# Fitting a minibinder to a ClbS/DfsB family helical bundle

A tryptophan stood at the heart of the site, its broad ring touching both a phenylalanine and a lysine of the starting 67-residue minibinder. It belonged to the target, a ClbS/DfsB family four-helix bundle protein from Chloroflexota, of which the sequence may be one domain. All structures and binding outcomes here were computed, and none was measured.

Target sequence: MTRKGTCWPFIQPSNTGRMMGMDDPMSKARLLDLLRTRRAEFDAVVADVPEDRLTESGATGHWSVKDVIAHLSYHEGWYADRLHEQLRGEAYTPTELDWMPFDERNNIIYRQNKDRSLTEVQAESKAVFDRLIAGVEAHPEAFLLEPQPVPGAPEPIVIWQMLRGDVYDHYPQHITPIRDWLAAPQS

Starting binder: MSFFELLDSLSEEEAARVIREQLEEMLEARRAAGKAAALLADFAIKAFVSQAREYLEERRRRRRRRR

Backbone model:
Amino acid sequence: MTRKGTCWPFIQPSNTGRMMGMDDPMSKARLLDLLRTRRAEFDAVVADVPEDRLTESGATGHWSVKDVIAHLSYHEGWYADRLHEQLRGEAYTPTELDWMPFDERNNIIYRQNKDRSLTEVQAESKAVFDRLIAGVEAHPEAFLLEPQPVPGAPEPIVIWQMLRGDVYDHYPQHITPIRDWLAAPQS
Amino acid sequence: MSFFELLDSLSEEEAARVIREQLEEMLEARRAAGKAAALLADFAIKAFVSQAREYLEERRRRRRRRR
């Protein structure tokens, strides 16, 4: 997936709701709505795929739709785990995966998941998203929205912006390739 | 000017070293953090590592284009 994709930036507000968020302030309610709505759009695309094609390679690059689902679950799971995590006394230690170019990291995650059954991947996908939503619901709005300085960090963090980049802006990046693949001639 | 923009005056090797040193400081601060601060530190480390990776990839792309 390219980091320079334009899945979001040129949608400008009209007089209808659901505009680009540039003029609308973020709120916890809006964040939850975006997470739910963008995930539902992805789920709808997956539902349009015939079941016997969900494991067919080629939906995006060499990946199947099943592989895309597992890839998104990795990102959703990272946030769900942290949002539910009690204070554990253990530091997040960047792994070799965190330093790799995005394509290489994604390929390792792909290999780790390629032999899992479709049923297992789909069940995890539902469970991890539900955990993510519950995790966001459990935190105060100020925690999610306000810039927060962190010792040693060169800039404050803004949790909702991380969720935007890694989660709810991530779903549209995969929707378009899957739709194009479904529309393409099979020979 | 952001942390990464300040690194543009350094070689790629020096920028990578400064990044690693900053990450080590963040990891030390994370280990010292009390329960409430540890969650924020985990998010900050993830954001920093992601931004650092993208920055170093962009430095490589700029260098290739300049040749």
């Amino acid at each position: 997936m390219t980091r320079k994709g334009t899945c979001w930036p040129f949608i400008q507000p009209s007089n209808t709701g659901r505009m680009m968020g540039m003029d609308d302030p973020m709120s916890k309610a809006r964040l939850l709505d975006l997470l739910r709505t963008r995930r539902a759009e992805f789920d709808a695309v997956v539902a349009d795929v015939p079941e016997d094609r969900l494991t067919e390679s080629g939906a995006t690059g060499h990946w199947s739709v099943k592989d895309v689902i597992a890839h998104l679950s990795y990102h959703e799971g990272w946030y769900a785990d942290r949002l539910h995590e009690q204070l554990r006394g253990e530091a997040y230690t960047p792994t070799e995966l965190d330093w790799m170019p995005f394509d290489e990291r994604n390929n390792i995650i792909y290999r780790q998941n390629k032999d899992r059954s479709l049923t297992e991947v789909q069940a995890e996908s539902k469970a991890v998203f539900d955990r993510l939503i519950a995790g966001v619901e459990a935190h105060p709005e100020a925690f999610l929205l306000e810039p927060q300085p962190v010792p040693g960090a060169p800039e404050p963090i803004v949790i909702w912006q991380m969720l935007r980049g890694d989660v709810y802006d991530h779903y549209p990046q995969h929707i378009t390739p899957i739709r194009d693949w479904l529309a393409a001639p099979q020979s | 000017m952001s942390f990464f923009e300040l690194l543009d005056s350094l070689s790629e090797e020096e920028a990578a070293r400064v990044i690693r040193e900053q990450l080590e400081e963040m990891l030390e601060a994370r280990r010292a953090a009390g329960k409430a601060a540890a969650l924020l530190a985990d998010f900050a480390i993830k954001a920093f590592v992601s931004q650092a990776r993208e920055y170093l990839e962009e430095r490589r792309r700029r260098r290739r284009r300049r040749r």

That tryptophan was the target's W78. Binder helix 3 placed F43 against it and the neighbouring hydrophobic residues, while helix 2 reached the target's proline-rich loop around P151 and P154. Each candidate carried substitutions in the binder and was compared with the reference, the best design up to that point.

## The flanks of the site

The first candidate, D42N with I45S, was predicted to destabilize the complex. Binder D42 had hydrogen-bonded to the backbone of target Y92, despite lying near the like-charged E85, and binder I45 had rested on target P94. The candidate could not be placed reliably, so any benefit from removing the charge went unseen. The starting design remained the reference.

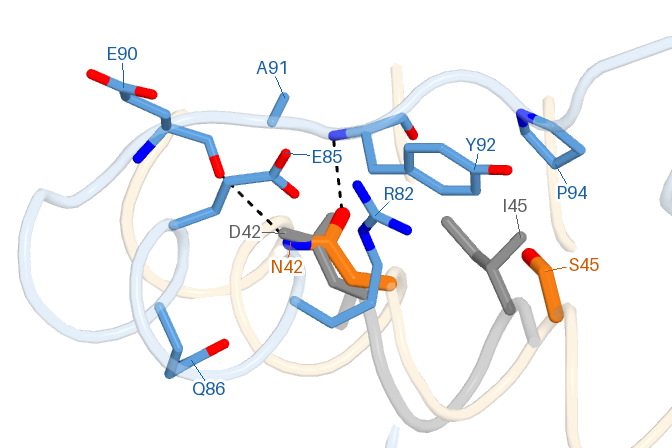
D42N and I45S near target E85, Y92 and P94, with old side chains gray, new ones orange and target residues blue. The close-ups each come from a single predicted structure, whose polar contacts are dashed; the description keeps to bonds found in a majority of the models.

With F3L and R30Y, computed binding went down. Binder F3 had touched target P154 and binder R30 had touched target A91, but neither replacement found a lasting partner. The binder shifted, and its M26 left target G152. Both ends of this exchange cost a contact, so neither could be singled out.

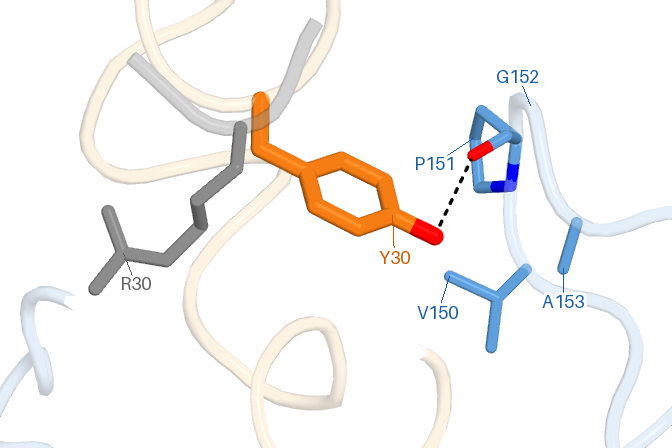
R30Y near target V150 to A153, with the old binder overlaid on the new pose.

A44D and E57W were predicted to bind far more weakly. Binder A44 had sat against target V150, and binder E57 against target P101. No dependable pose emerged. A carboxylate is costly to bury beside valine, which made the aspartate a plausible cause, though the bulky tryptophan may have contributed.

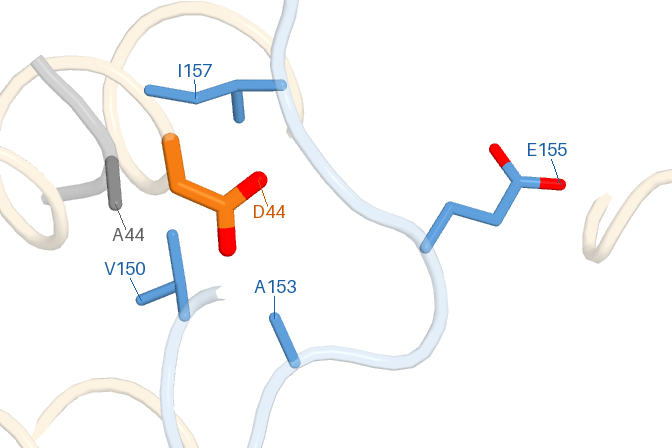
A44D beside target V150, A153 and I157.

The modelled interface improved with L39T and R53N. In a shifted pose, binder T39 gave up the leucine's contact with target F143, but touched Q86 and hydrogen-bonded to the E90 backbone. Binder R53 had bonded to the backbone of target D98 and M100 while lying near the positive R105. The neutral N53 bonded to the F102 backbone instead, probably easing repulsion. Although binder K46 lost its salt bridge to target D166, this pair became the reference.

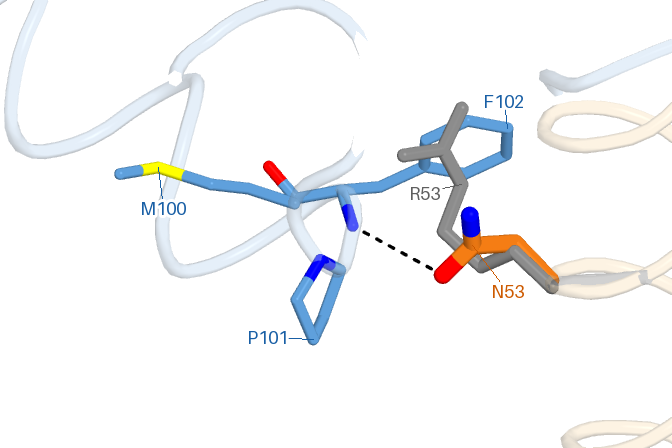
R53N beside target M100, P101 and F102, with the old binder overlaid on the new pose.

## The middle of binder helix 3

A44E with I45L was predicted to bind more weakly. Binder E44 reached past target V150 to A153 and I157, while binder L45 kept the isoleucine's contact with target W99. Further along, binder N53 lost its hydrogen bond to target F102. The extra contacts put charge against nonpolar groups, which probably made them a liability.

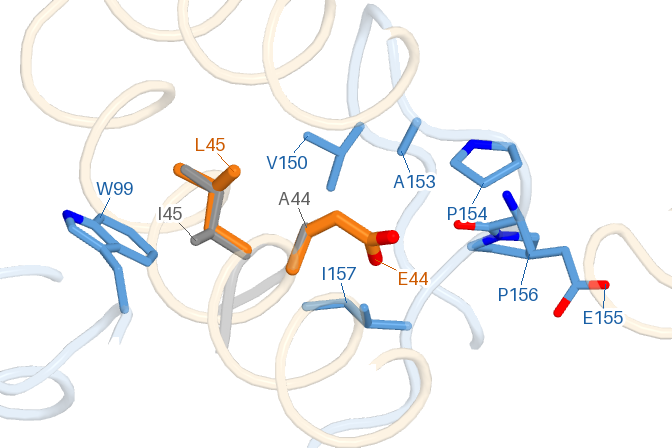
A44E and I45L among target W99, V150, A153 and I157.

Computed binding fell sharply with A44V and A47G. Binder V44 also reached target A153 and I157, this time without charge, hinting that size mattered here too. Binder G47 only grazed target M162, which the alanine had packed against. Glycine also tends to loosen a helix, so crowding and lost support were both possible explanations.

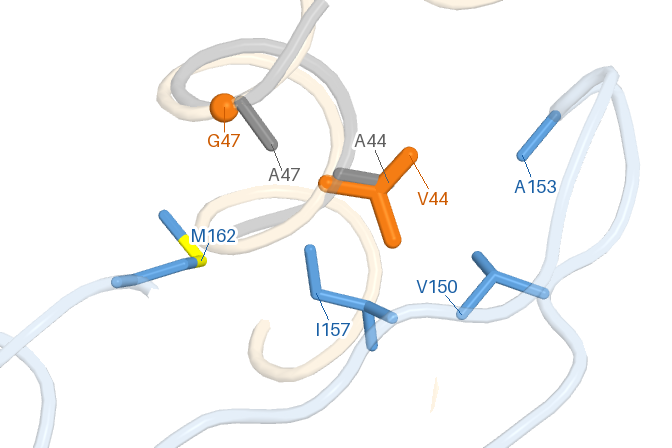
A44V and A47G near target V150, A153, I157 and M162.

A37Q and S50N were predicted to stabilize the complex, and both were carried forward. Binder position 37 had no regular partner before or after. Binder N50 kept the serine's contact with target F102 and added a hydrogen bond to D166, as a longer amide can do with a carboxylate. Binder L40 also gained target I157. The new bond was the likeliest explanation, though it was not isolated.

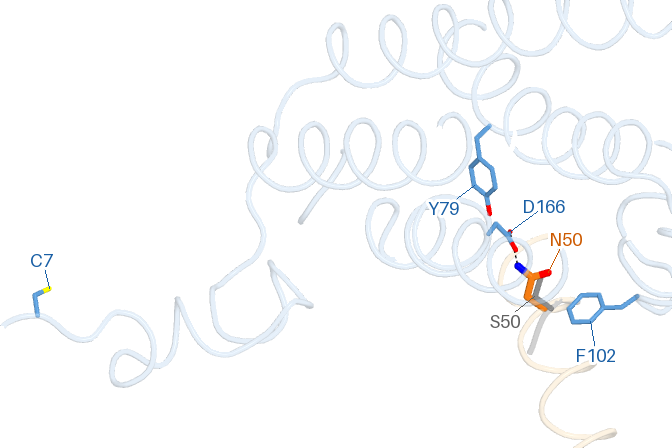
S50N with target Y79, F102 and D166.

## Around target W99 and F102

The modelled interface deteriorated with Q22S and V49I. Binder Q22 had hydrogen-bonded to the backbone of target G152 and touched P154, and the shorter serine did neither. Binder I49 added target D98 to the valine's contact with W99. That extra bulk apparently could not make up for the lost hold on the loop.

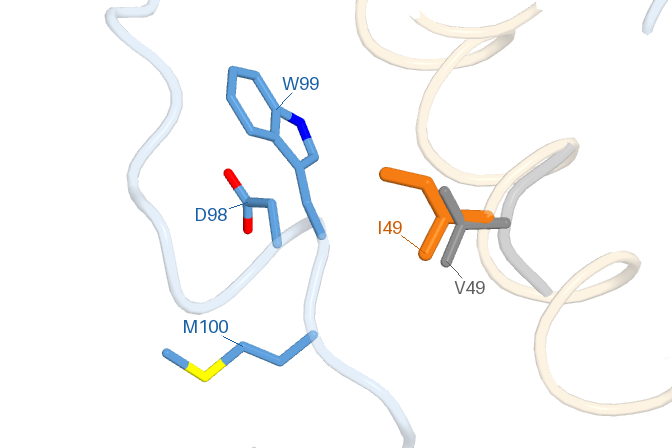
V49I beside target D98, W99 and M100.

L27S, A29L, R30I and F48M together were predicted to destabilize the complex severely. Binder S27 scarcely reached target W99, which the leucine had packed against, and binder I30 lacked the arginine's hydrogen bond to the target's Y92 backbone. The pose moved: binder L29 brushed target G5 instead of P151, and binder M48 touched target W8 as well as P154. With several anchors disturbed, no single cause stood out.

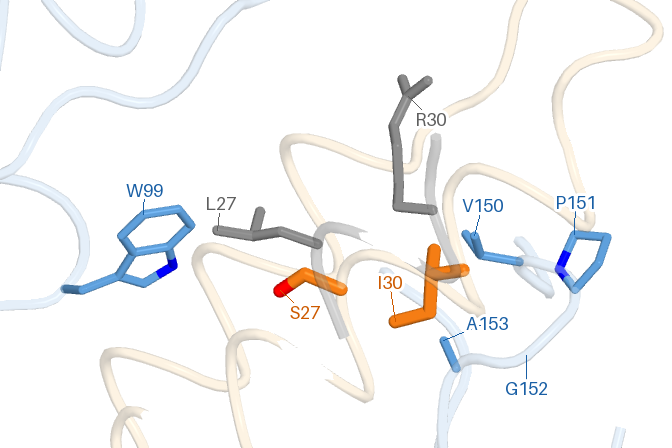
R30I and L27S with target W99 and V150 to A153, the old binder overlaid on the new pose.

L27F with A36S left computed binding about where it was. Binder F27 lay on target W99 as the leucine had, suggesting that either large hydrophobic side chain suited the indole ring. Binder position 36 stayed at the fringe of target Q86 and G89. The reference was kept.

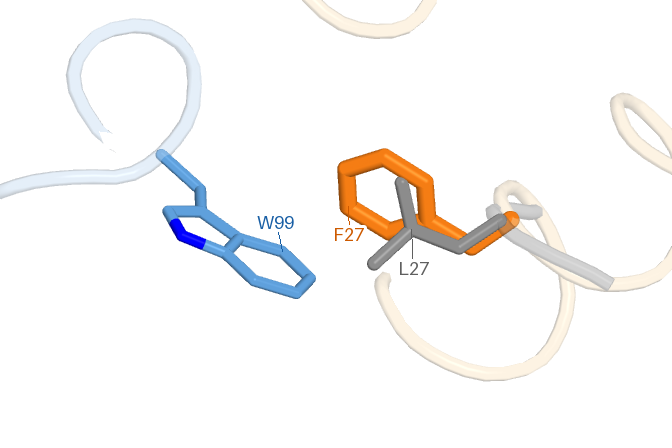
L27F against target W99.

Computed binding went up with E25I, A47D, V49G and E54R, making this candidate the reference. Binder I25 just brushed target G152, and binder D47 kept the contact with target M162. Binder R54 packed on target F102, which the glutamate had only skimmed, and arginine's flat, positive tip suits an aromatic ring. Binder G49 largely withdrew from target W99, perhaps making room, since binder I45 now touched W99 and binder N53 bonded to its backbone. The gain belonged to the set as a whole.

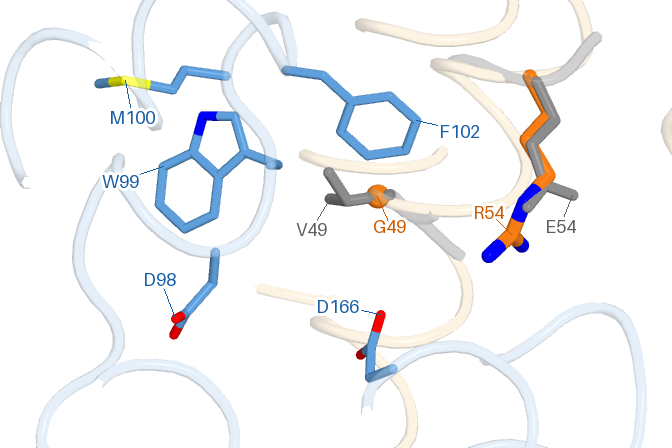
E54R and V49G with target D98, W99, M100 and F102.

## The hydrophobic patch and its rim

R30H, A36E, T39V and F43L made little difference to the modelled interface and were not adopted. Binder H30 preserved the hydrogen bond to the target's Y92 backbone, and binder E36 remained peripheral. Binder V39 touched target R82 and E85 as well as Q86. Binder L43 lost target R82, L83 and I157 but held W78, Y79, I159 and M162, so leucine seemed to cover enough of the patch in this combination.

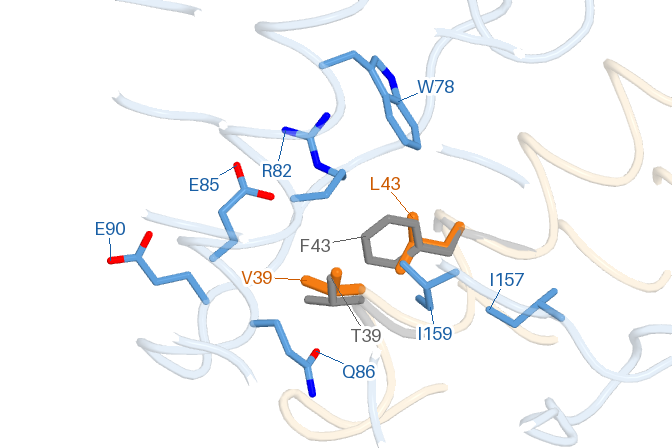
F43L and T39V among target W78, R82, Q86, I157 and I159.

I25Y and D47N were predicted to bind about as tightly as the reference, which stayed. Binder Y25 made fuller contact with target G152 than the isoleucine had, and binder N47 met target M162 as the aspartate had. The negative charge at position 47 therefore looked dispensable.

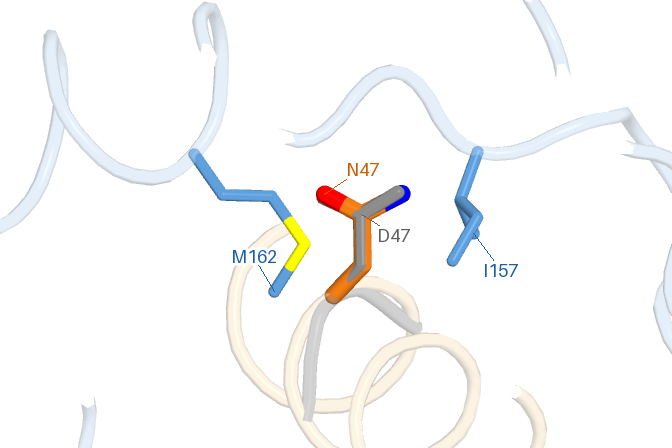
D47N beside target I157 and M162.

The pair R30I and R54W was predicted to destabilize the complex. Binder I30 still touched target P94 but could not hydrogen-bond to Y92. Binder W54 kept target F102 and spread onto the target's N-terminal stretch, bonding to T6. Meanwhile binder N53 lost its bond to the target's W99 backbone. The added surface may have been worth less than the lost hydrogen bonds.

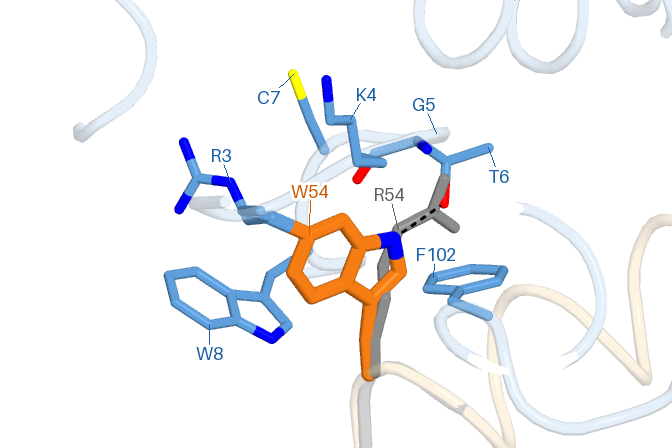
R54W with target T6, C7, W8 and F102, the old binder overlaid on the new pose.

Computed binding held roughly steady with F3R and E57I, so neither was retained. Binder F3 had touched target P154 and bonded through its backbone to E155, whereas the arginine lay on target W8, P9 and F10. Binder I57 packed on target F102, which the glutamate had hardly reached. These peripheral gains and losses may simply have cancelled.

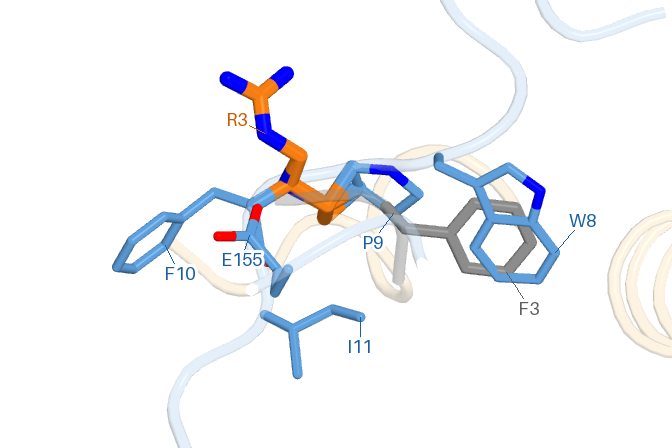
F3R with target W8, P9, F10 and E155, the old binder overlaid on the new pose.

With T39N and F48K, the modelled interface deteriorated greatly. Binder N39 kept the contact with target Q86 and bonded to the E90 backbone. Binder K48 still touched target P154, but a flexible, charged chain had replaced an aromatic ring, a natural partner for proline. Binder N53 also lost its bond to target F102. The lysine was the more plausible cause.

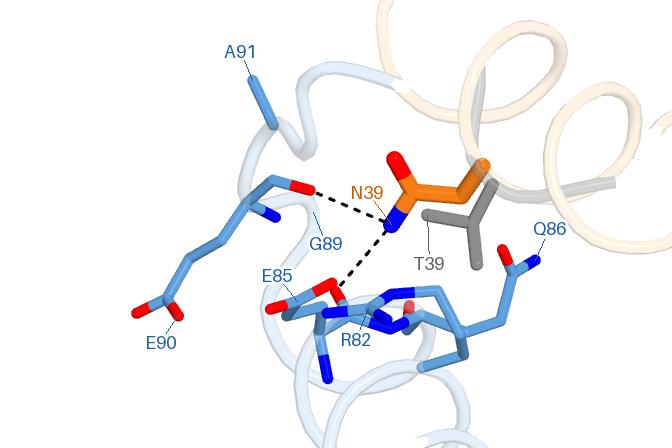
T39N near target R82, Q86 and E90.

F43V, A44Q, I45V and F48I were predicted to bind much more weakly. Binder V43 lost target Y79, R82 and L83, and binder Q44 traded target V150 for A153 and I157. Binder V45 and I48 kept their respective target partners, W99 and P154. An underfilled patch beside a crowded loop could explain the drop, which came even though binder K46 regained its salt bridge to target D166.

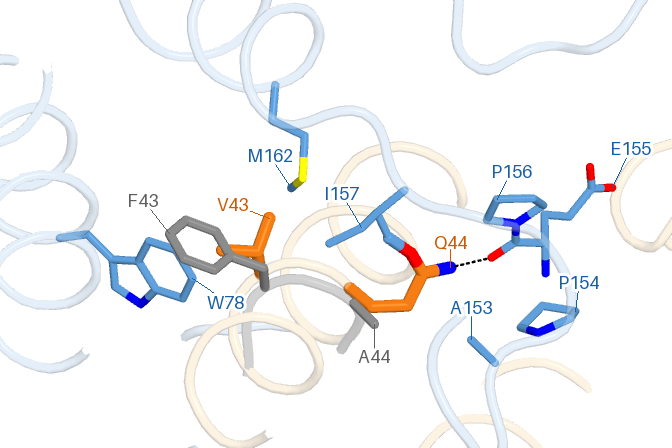
F43V and A44Q among target W78, A153, I157 and M162.

L40N with N50Y had no clear effect on computed binding, and the reference stood. Binder N40 left target F143 but hydrogen-bonded to Q148 and touched I157. Binder Y50 gave up the bond to target D166 while keeping F102 and adding T6. That bond thus seemed replaceable.

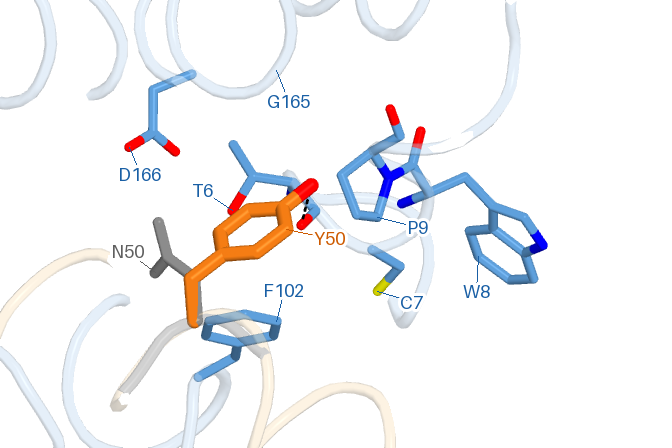
N50Y with target T6, F102 and D166.

## What the target asked of a binder

The best design combined E25I, A37Q, L39T, A47D, V49G, S50N, R53N and E54R. It was predicted to bind far more tightly than the start, with a confidently modelled interface.

Final binder: MSFFELLDSLSEEEAARVIREQLEIMLEARRAAGKAQATLADFAIKDFGNQANRYLEERRRRRRRRR

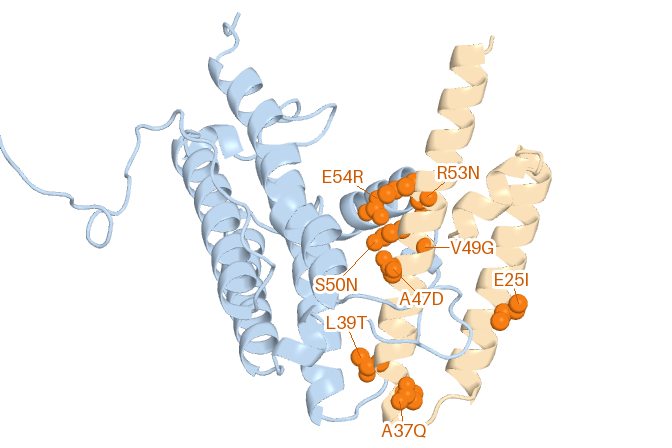
The whole final complex, with the target pale blue, the binder pale orange and side chains that differ from the start as orange spheres.

Because substitutions always came in groups, these preferences were inferences. The predictions favored a large hydrophobic side chain at binder position 43, phenylalanine or leucine, against target W78, Y79, I159 and M162. Along the target's proline-rich loop, they favored the binder's small A44 at V150, aromatic F48 at P154 and hydrogen-bonding Q22 at G152. Target W99 suited binder I45 and a leucine or phenylalanine at position 27, with little bulk at 49.

Around this core, the predictions favored polar contacts. Arginine or histidine at binder position 30 bonded to the target's Y92 backbone, and threonine at 39 sat by target Q86. Binder N50, N53 and R54 gathered around target F102, with N53 bonding to nearby backbone.

The changes to avoid were those found only in candidates with weaker computed binding: anything larger than alanine at binder position 44, replacement of I45 or F48, valine at 43, glycine at 47, serine at 22 or 27, and isoleucine or tyrosine at 30. Touching more of the target did not by itself improve the predictions.